Engineer: The binder covers a patch of shikimate kinase, a bacterial enzyme that uses ATP to phosphorylate shikimate on the route to aromatic amino acids. The patch is built from helices and nearby loops, and a small helical protein lies over it.
Target, shikimate kinase: MRNIILCGFMGCGKTTVGQHLARLTGLSYVDLDAEIEFEQGVPIPEIFAAQGEPYFRDLEHQAVKRLAGRSRCVVSTGGGALTFRRNIDALSREDLVVFLDAAFPICYQRIRWSDRPIVQSSTPEELYALFEARRTCYLEASSFTVDASQTVAQIAGEIAARYRCMDWEKA
Starting binder: QHEEEEDEEEERRELRRRFDEAFEEFEAMLDEREERYEEAEGDGGYRDFYDEEFTEEERRVFEEFQKFMEEYMKFERKLSQ
What does each side offer?

Analyst: The target shows a greasy, partly aromatic surface: F104, P105, I106 and Y108 on one helical stretch, P124, Y128 and A129 on another. Charges surround it, with R110 and R112 positive, E125 and E132 negative. The binder answers with two helices. On helix 1, F23, F26 and L30 supply nonpolar contact, R16 pairs with the target's E125, and E27, D31 and E34 all face its R112. On helix 2, F62, F65, M69 and M73 cover the greasy part, and R77 pairs with E132. Structures and binding effects here are all computed; they are plausible, but nothing has been measured.

Engineer: The first step joins G45P+F54W+E76R. What do the old residues do?

Analyst: Very little. The binder's G45, in a loop, and E76, on helix 2, have no steady target contact, and loop residue F54 only grazes the target's Q109. The combination is strongly disfavored by the calculation. The model finds no reliable placement for the variant, so there are no new contacts to read, and the three replacements can't be told apart. The starting design remains the working design.

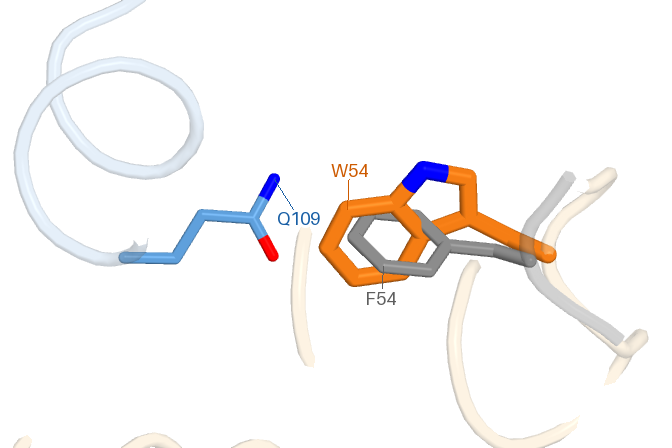
Close-up of F54W, with the old side chain in gray, the new one in orange and the target's Q109 in blue. Throughout, dashed lines are the polar contacts of just the one model drawn; only those that persist from model to model count as bonds in the text.

Engineer: Next is M73F, on helix 2. M73 lies against the target's E125 and Y128. Does an aromatic ring serve there?

Analyst: Predicted binding is much weaker. F73 touches the target's Y128 and A129 but gives up E125, and two neighbors suffer: E70 loses Y128, and R77 loses its salt bridge with E132. A likely reason is that a rigid ring adapts less well here than methionine's flexible chain. M73 stays.

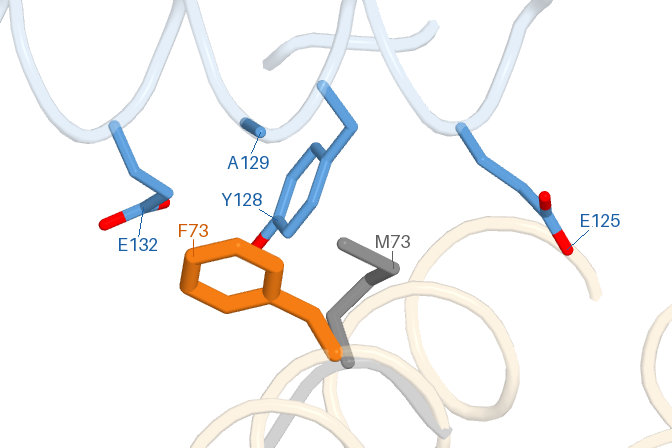
Close-up of M73F beside the target's E125, Y128, A129 and E132.

Engineer: Then F54W by itself. F54 is the loop residue that only grazes Q109.

Analyst: This one is predicted to be neutral. W54 makes fuller contact with the target's Q109, yet the calculation sees no real gain, perhaps because one more contact at a polar side chain adds little. The working design keeps F54.

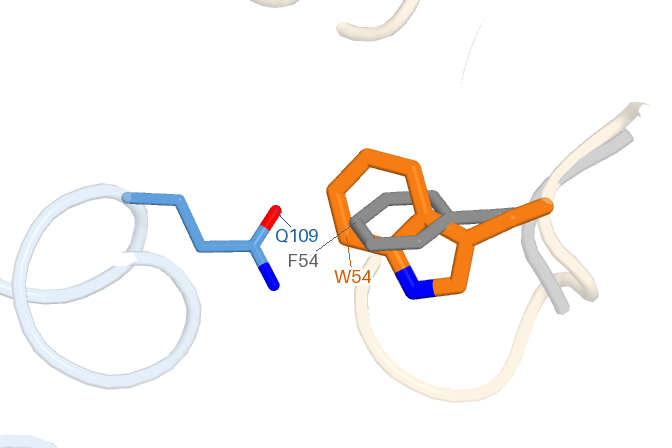
Close-up of F54W beside the target's Q109.

Engineer: The following step is F26I+E27D+M73Y. On helix 1, F26 packs against the target's P105 and Y108, while E27 hydrogen-bonds to Y108 and pairs with R112. M73 again covers E125 and Y128.

Analyst: Together they are computed to be highly unfavorable. I26 keeps Y108 but loses P105. D27 retains both the hydrogen bond and the salt bridge, so lost contacts at that position don't explain the result. Y73 has no steady contact, and E70, Q66 and R77 each lose one. The smaller nonpolar surface at 26 and the empty spot at 73 may both contribute, but the step can't apportion blame. None of the three is carried forward.

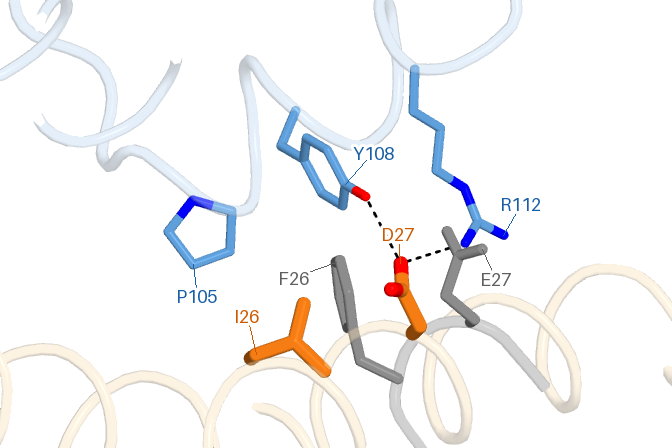
Close-up of F26I and E27D beside the target's P105, Y108 and R112.

Engineer: Now D31Q+E34Q+D51E. The binder's D31 and E34 both form salt bridges with R112, and E34 also hydrogen-bonds to W113. Loop residue D51 is only marginally near R110 and V152. Can glutamine stand in for the acids?

Analyst: The calculation strongly disfavors it. Q31 is left with a faint touch on the target's R112, Q34 has no steady contact, and E51 stays marginal. The probable cause is charge: glutamine is polar but neutral, so it can't pair with an arginine as an acid does. The step doesn't separate 31 from 34, or exclude a part for 51. The working design is unchanged.

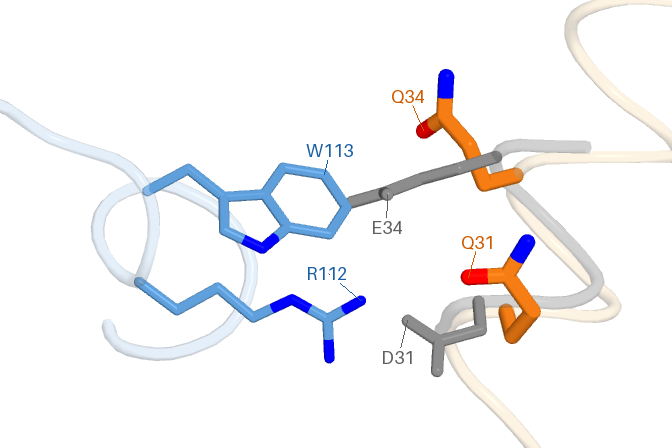
Close-up of D31Q and E34Q beside the target's R112 and W113.

Engineer: R77M comes next, near the end of helix 2, where R77 pairs with the target's E132.

Analyst: Predicted binding is plainly weaker, though the drop is less severe than in the previous step. M77 finds no steady contact. Methionine has no charge to offer E132, which probably accounts for the loss. R77 is retained.

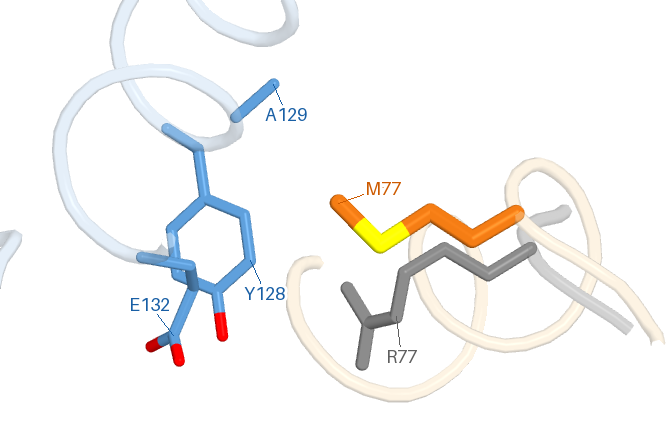
Close-up of R77M beside the target's Y128, A129 and E132.

Engineer: E27I tests the helix 1 glutamate alone. It has the hydrogen bond to Y108 and the salt bridge with R112 to lose.

Analyst: And it loses both. The replacement is predicted to be highly deleterious, with I27 only brushing the target's Y108 and R112. An uncharged, nonpolar side chain can't replace an acid facing an arginine, which is the likeliest explanation. E27 stays in the working design.

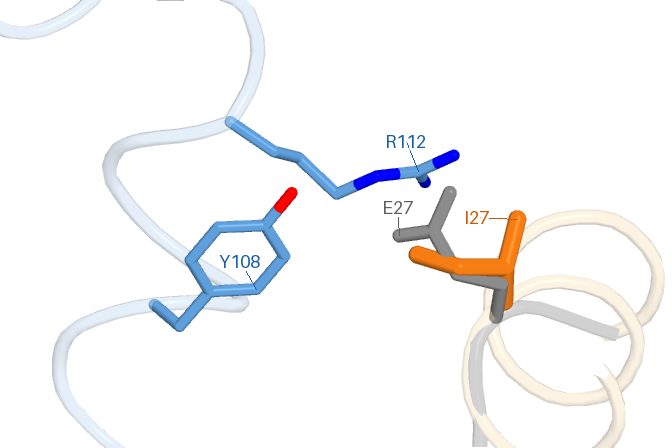
Close-up of E27I beside the target's Y108 and R112.

Engineer: What about R16H? R16 sits on helix 1 and pairs with the target's E125.

Analyst: It is computed to be strongly unfavorable, and the variant has no dependable predicted arrangement on the target. Histidine is shorter than arginine and mostly uncharged near neutral pH, so a weaker partnership with E125 is a reasonable suspicion. The design goes on with R16.

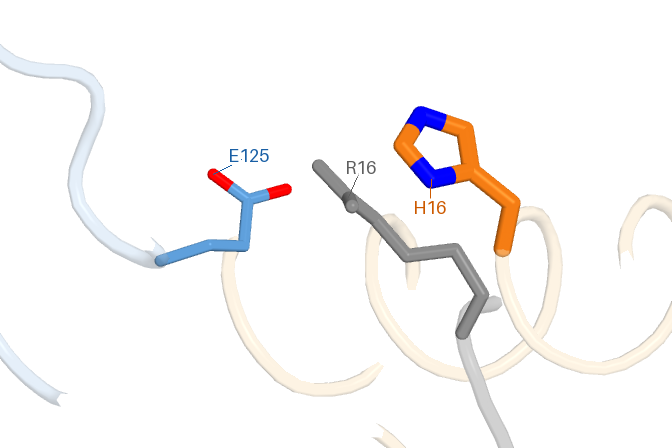
Close-up of R16H beside the target's E125.

Engineer: F23W keeps an aromatic side chain on helix 1. F23 rests on the target's Y108 and P124.

Analyst: Even so, predicted binding is much weaker, and the model can't place the variant with confidence. Tryptophan is larger than phenylalanine, so it may simply be too big for this spot, but there are no trustworthy new contacts to confirm that. F23 is kept.

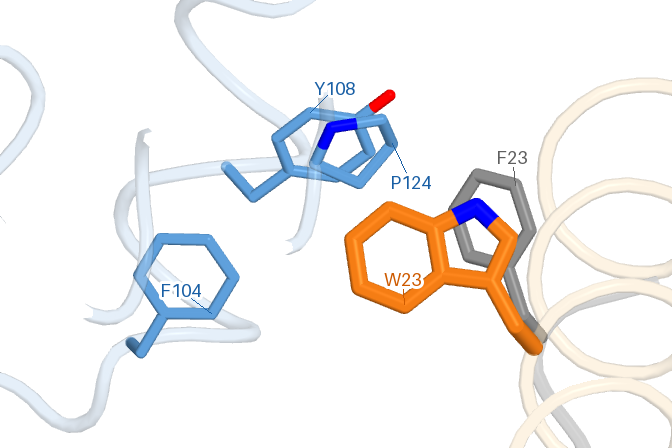
Close-up of F23W beside the target's F104, Y108 and P124.

Engineer: The next step is E27F+L30Q+R77T. It touches the glutamate that serves Y108 and R112, the leucine that packs on Q109 and R112, and the arginine that pairs with E132.

Analyst: The set is strongly disfavored by the calculation, again without a reliable placement. It removes a negative charge, a nonpolar side chain and a positive charge at once. The loss at 27 fits what E27I shows, but the shares of 30 and 77 stay unknown. All three original residues remain.

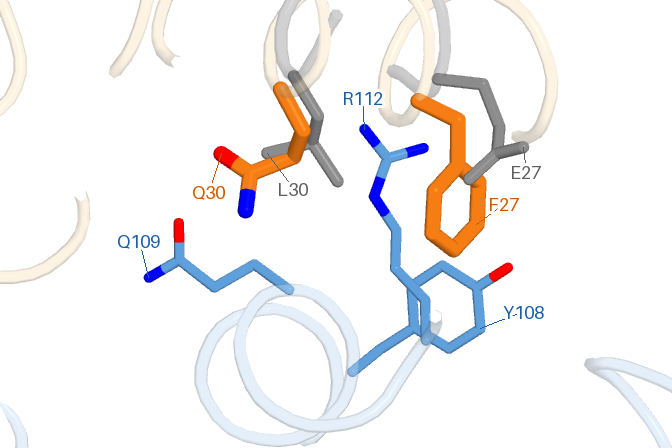
Close-up of E27F and L30Q, with the variant laid onto the earlier design's pose, beside the target's Y108, Q109 and R112.

Engineer: R12L is on helix 1, and R12 has no steady target contact. Does changing it matter?

Analyst: The calculation registers essentially no change. L12 has no steady contact either, so swapping a charged residue for a nonpolar one here leaves the interface much as it was. The working design keeps R12.

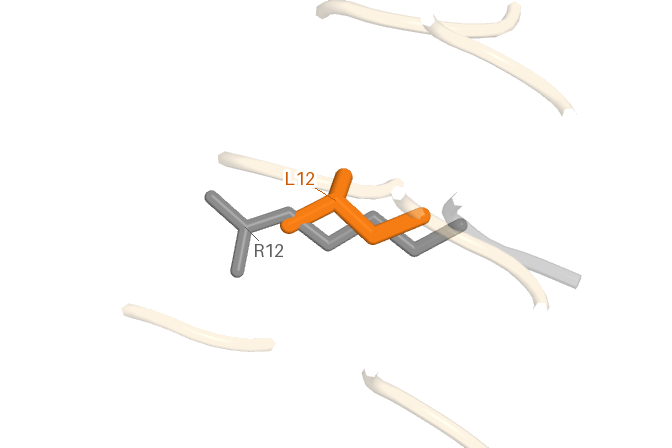
Close-up of R12L, where no target residue is close enough to be drawn.

Engineer: Then E34R+D51G+M73V. E34 pairs with R112 and hydrogen-bonds to W113, D51 is marginal, and M73 covers E125 and Y128.

Analyst: Predicted to be highly deleterious, and the modelled complex is too uncertain to give new contacts. Placing an arginine where an acid faces the target's R112 would set like charges against each other, a plausible problem. Still, the valine at 73 and the glycine at 51 arrive in the same step, so the cause stays open. Nothing is carried forward.

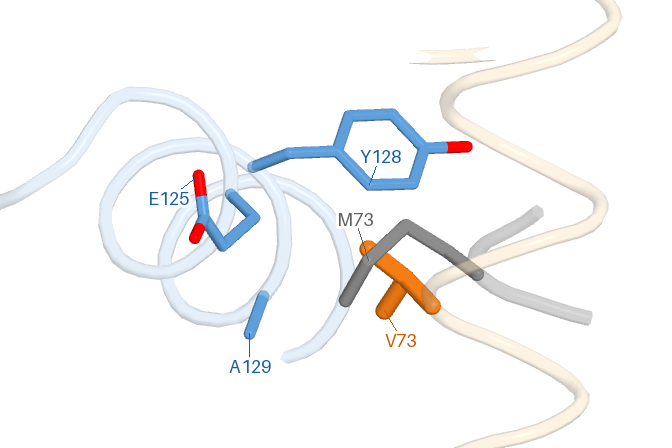
Close-up of M73V beside the target's E125, Y128 and A129.

Engineer: F62A trims a large side chain on helix 2. F62 packs on the target's P105 and I106.

Analyst: Here predicted binding is stronger. A62 still touches P105 and gives up I106. Elsewhere, F54 now packs on Q109 and M69 reaches E125, while Y50 loses R110. The full ring may be bulkier than this spot needs, with the small alanine letting neighbors settle closer, though the contacts don't prove it. F62A enters the working design, and later steps build on it.

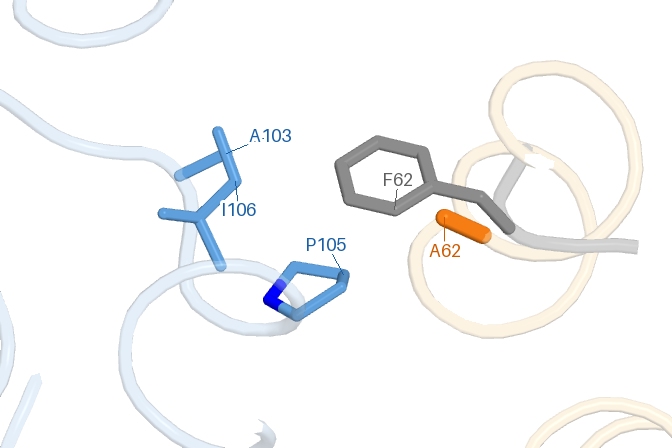
Close-up of F62A beside the target's A103, P105 and I106.

Engineer: With A62 in place, F65H is next. F65, also on helix 2, packs on the target's F104 and P105.

Analyst: The replacement is computed to be highly unfavorable. H65 keeps F104 but loses P105, M69 loses E125, and Y50 regains R110. Histidine is aromatic but more polar than phenylalanine, which probably suits this greasy spot poorly. F65 stays.

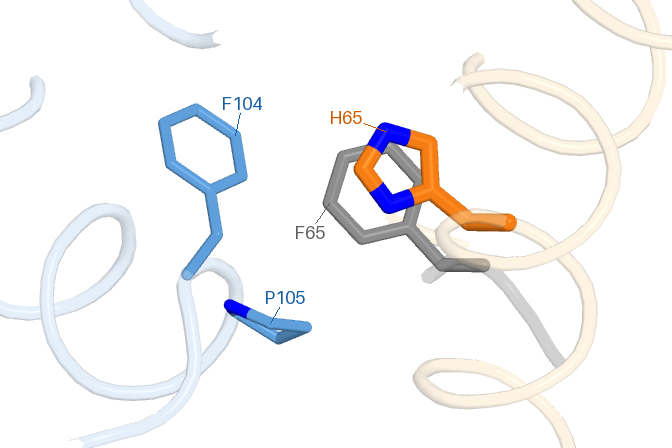
Close-up of F65H beside the target's F104 and P105.

Engineer: E34D keeps the charge and shortens the side chain. E34 has both R112 and W113 to hold.

Analyst: It is predicted to be neutral. D34 retains the salt bridge with the target's R112 and loses the hydrogen bond to W113. Preserving the negative charge seems to be enough at this position. The working design keeps E34.

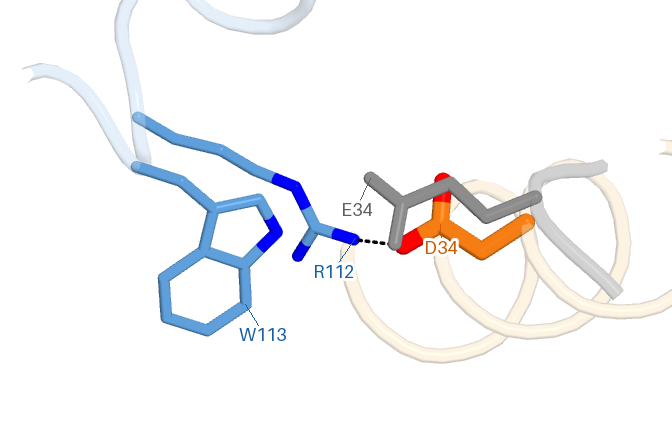
Close-up of E34D beside the target's R112 and W113.

Engineer: Now L30A+E34G+E70K. L30 packs on Q109 and R112, E34 serves R112 and W113, and E70, on helix 2, packs on Y128.

Analyst: The trio is disfavored by the calculation, plainly but not drastically. A30 keeps R112 and loses Q109, G34 has no steady contact, and K70 still packs on the target's Y128. E27 also loses its hydrogen bond to Y108. F26 gains Q109, and the backbone of Y50 gains a hydrogen bond to R110. Less nonpolar surface at 30 and no acid at 34 are likely contributors, though their shares can't be separated. The working design stands.

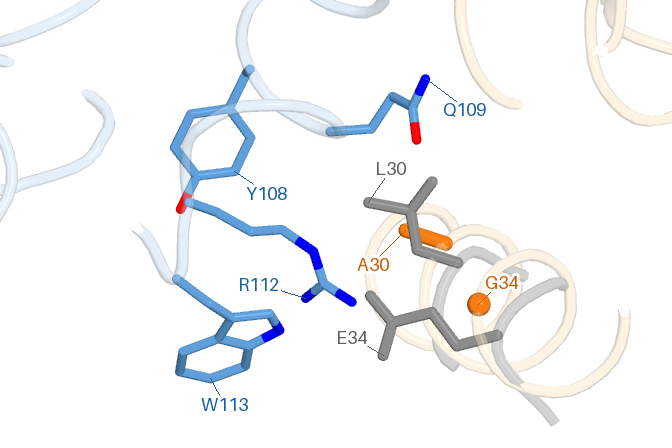
Close-up of L30A and E34G beside the target's Y108, Q109, R112 and W113.

Engineer: E27P returns to the glutamate that binds Y108 and R112.

Analyst: Predicted binding is much weaker, and no credible placement emerges. Proline lacks the acid, as isoleucine does, and it also tends to disrupt a helix. Either could be responsible. E27 is retained.

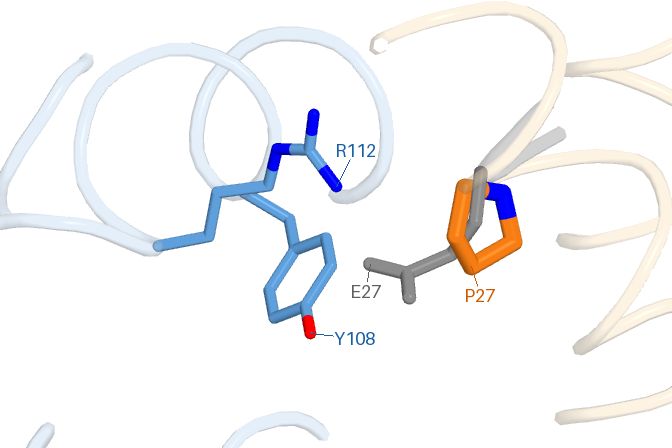
Close-up of E27P beside the target's Y108 and R112.

Engineer: Next, E5T+F54W+Q66M. E5 has no steady target contact, F54 now packs on Q109, and Q66, on helix 2, packs on P105.

Analyst: This combination is predicted to be beneficial. T5 remains without contact. W54 packs on the target's P105, I106 and Q109, and M66 covers F104, P105 and Y128. Y50 regains R110 and M73 gains A129, while F65 loses P105 and M69 loses P124. The larger nonpolar surface at 54 and 66 is a likely source of the gain, but neither can be credited alone. All three join F62A in the working design.

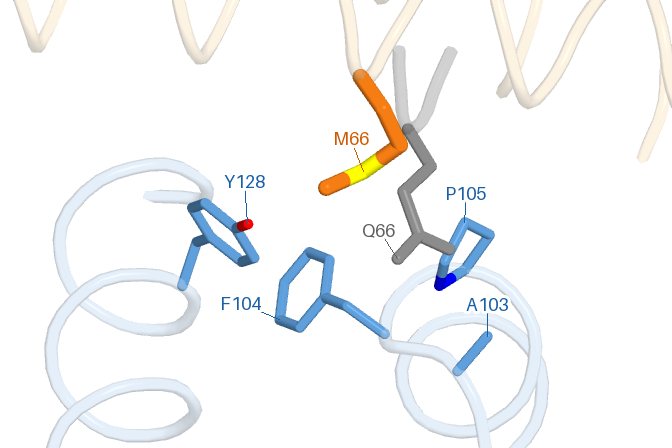
Close-up of Q66M beside the target's A103, F104, P105 and Y128.

Engineer: Which design is best overall, and how does it compare with the start?

Analyst: The one carrying F62A+E5T+F54W+Q66M, whose predicted binding is far stronger than the starting design's.
Best design: QHEETEDEEEERRELRRRFDEAFEEFEAMLDEREERYEEAEGDGGYRDFYDEEWTEEERRVAEEFMKFMEEYMKFERKLSQ

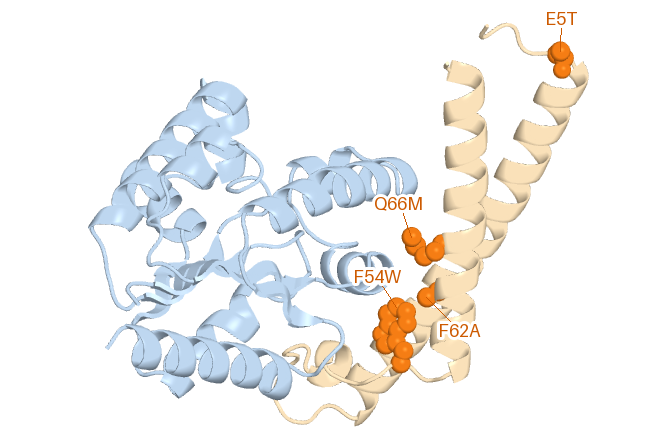
The whole final complex, with the target in pale blue, the binder in pale orange and the side chains that differ from the start as orange spheres.

Engineer: So what does this target want from a binder?

Analyst: The predictions favor acids on helix 1 facing the target's R112. E27 is the clearest case: isoleucine and proline each fail there alone, and even aspartate sits in a losing combination. At 34 aspartate is tolerated, so the charge seems to matter more than the length; D31 probably helps too, though it is tested only in company. R16 should stay arginine, opposite E125.

The greasy surface wants nonpolar side chains of the right size. Phenylalanine is favored at 23 over tryptophan and at 65 over histidine, and methionine at 73 over phenylalanine. F26 and L30 look useful, but their replacements always come with others. At 62 small is better: alanine beats phenylalanine. Tryptophan at 54 is neutral alone in the starting design, and part of a gain once A62 is present and M66 arrives with it.

R77 is less settled. Losing it alone hurts, yet its salt bridge with E132 is absent from the final modelled interface. What to avoid is clearer: neutral side chains in place of E27, histidine for R16 or F65, and the assumption that a bigger ring always helps. Positions without target contact, such as 12, offer little to gain.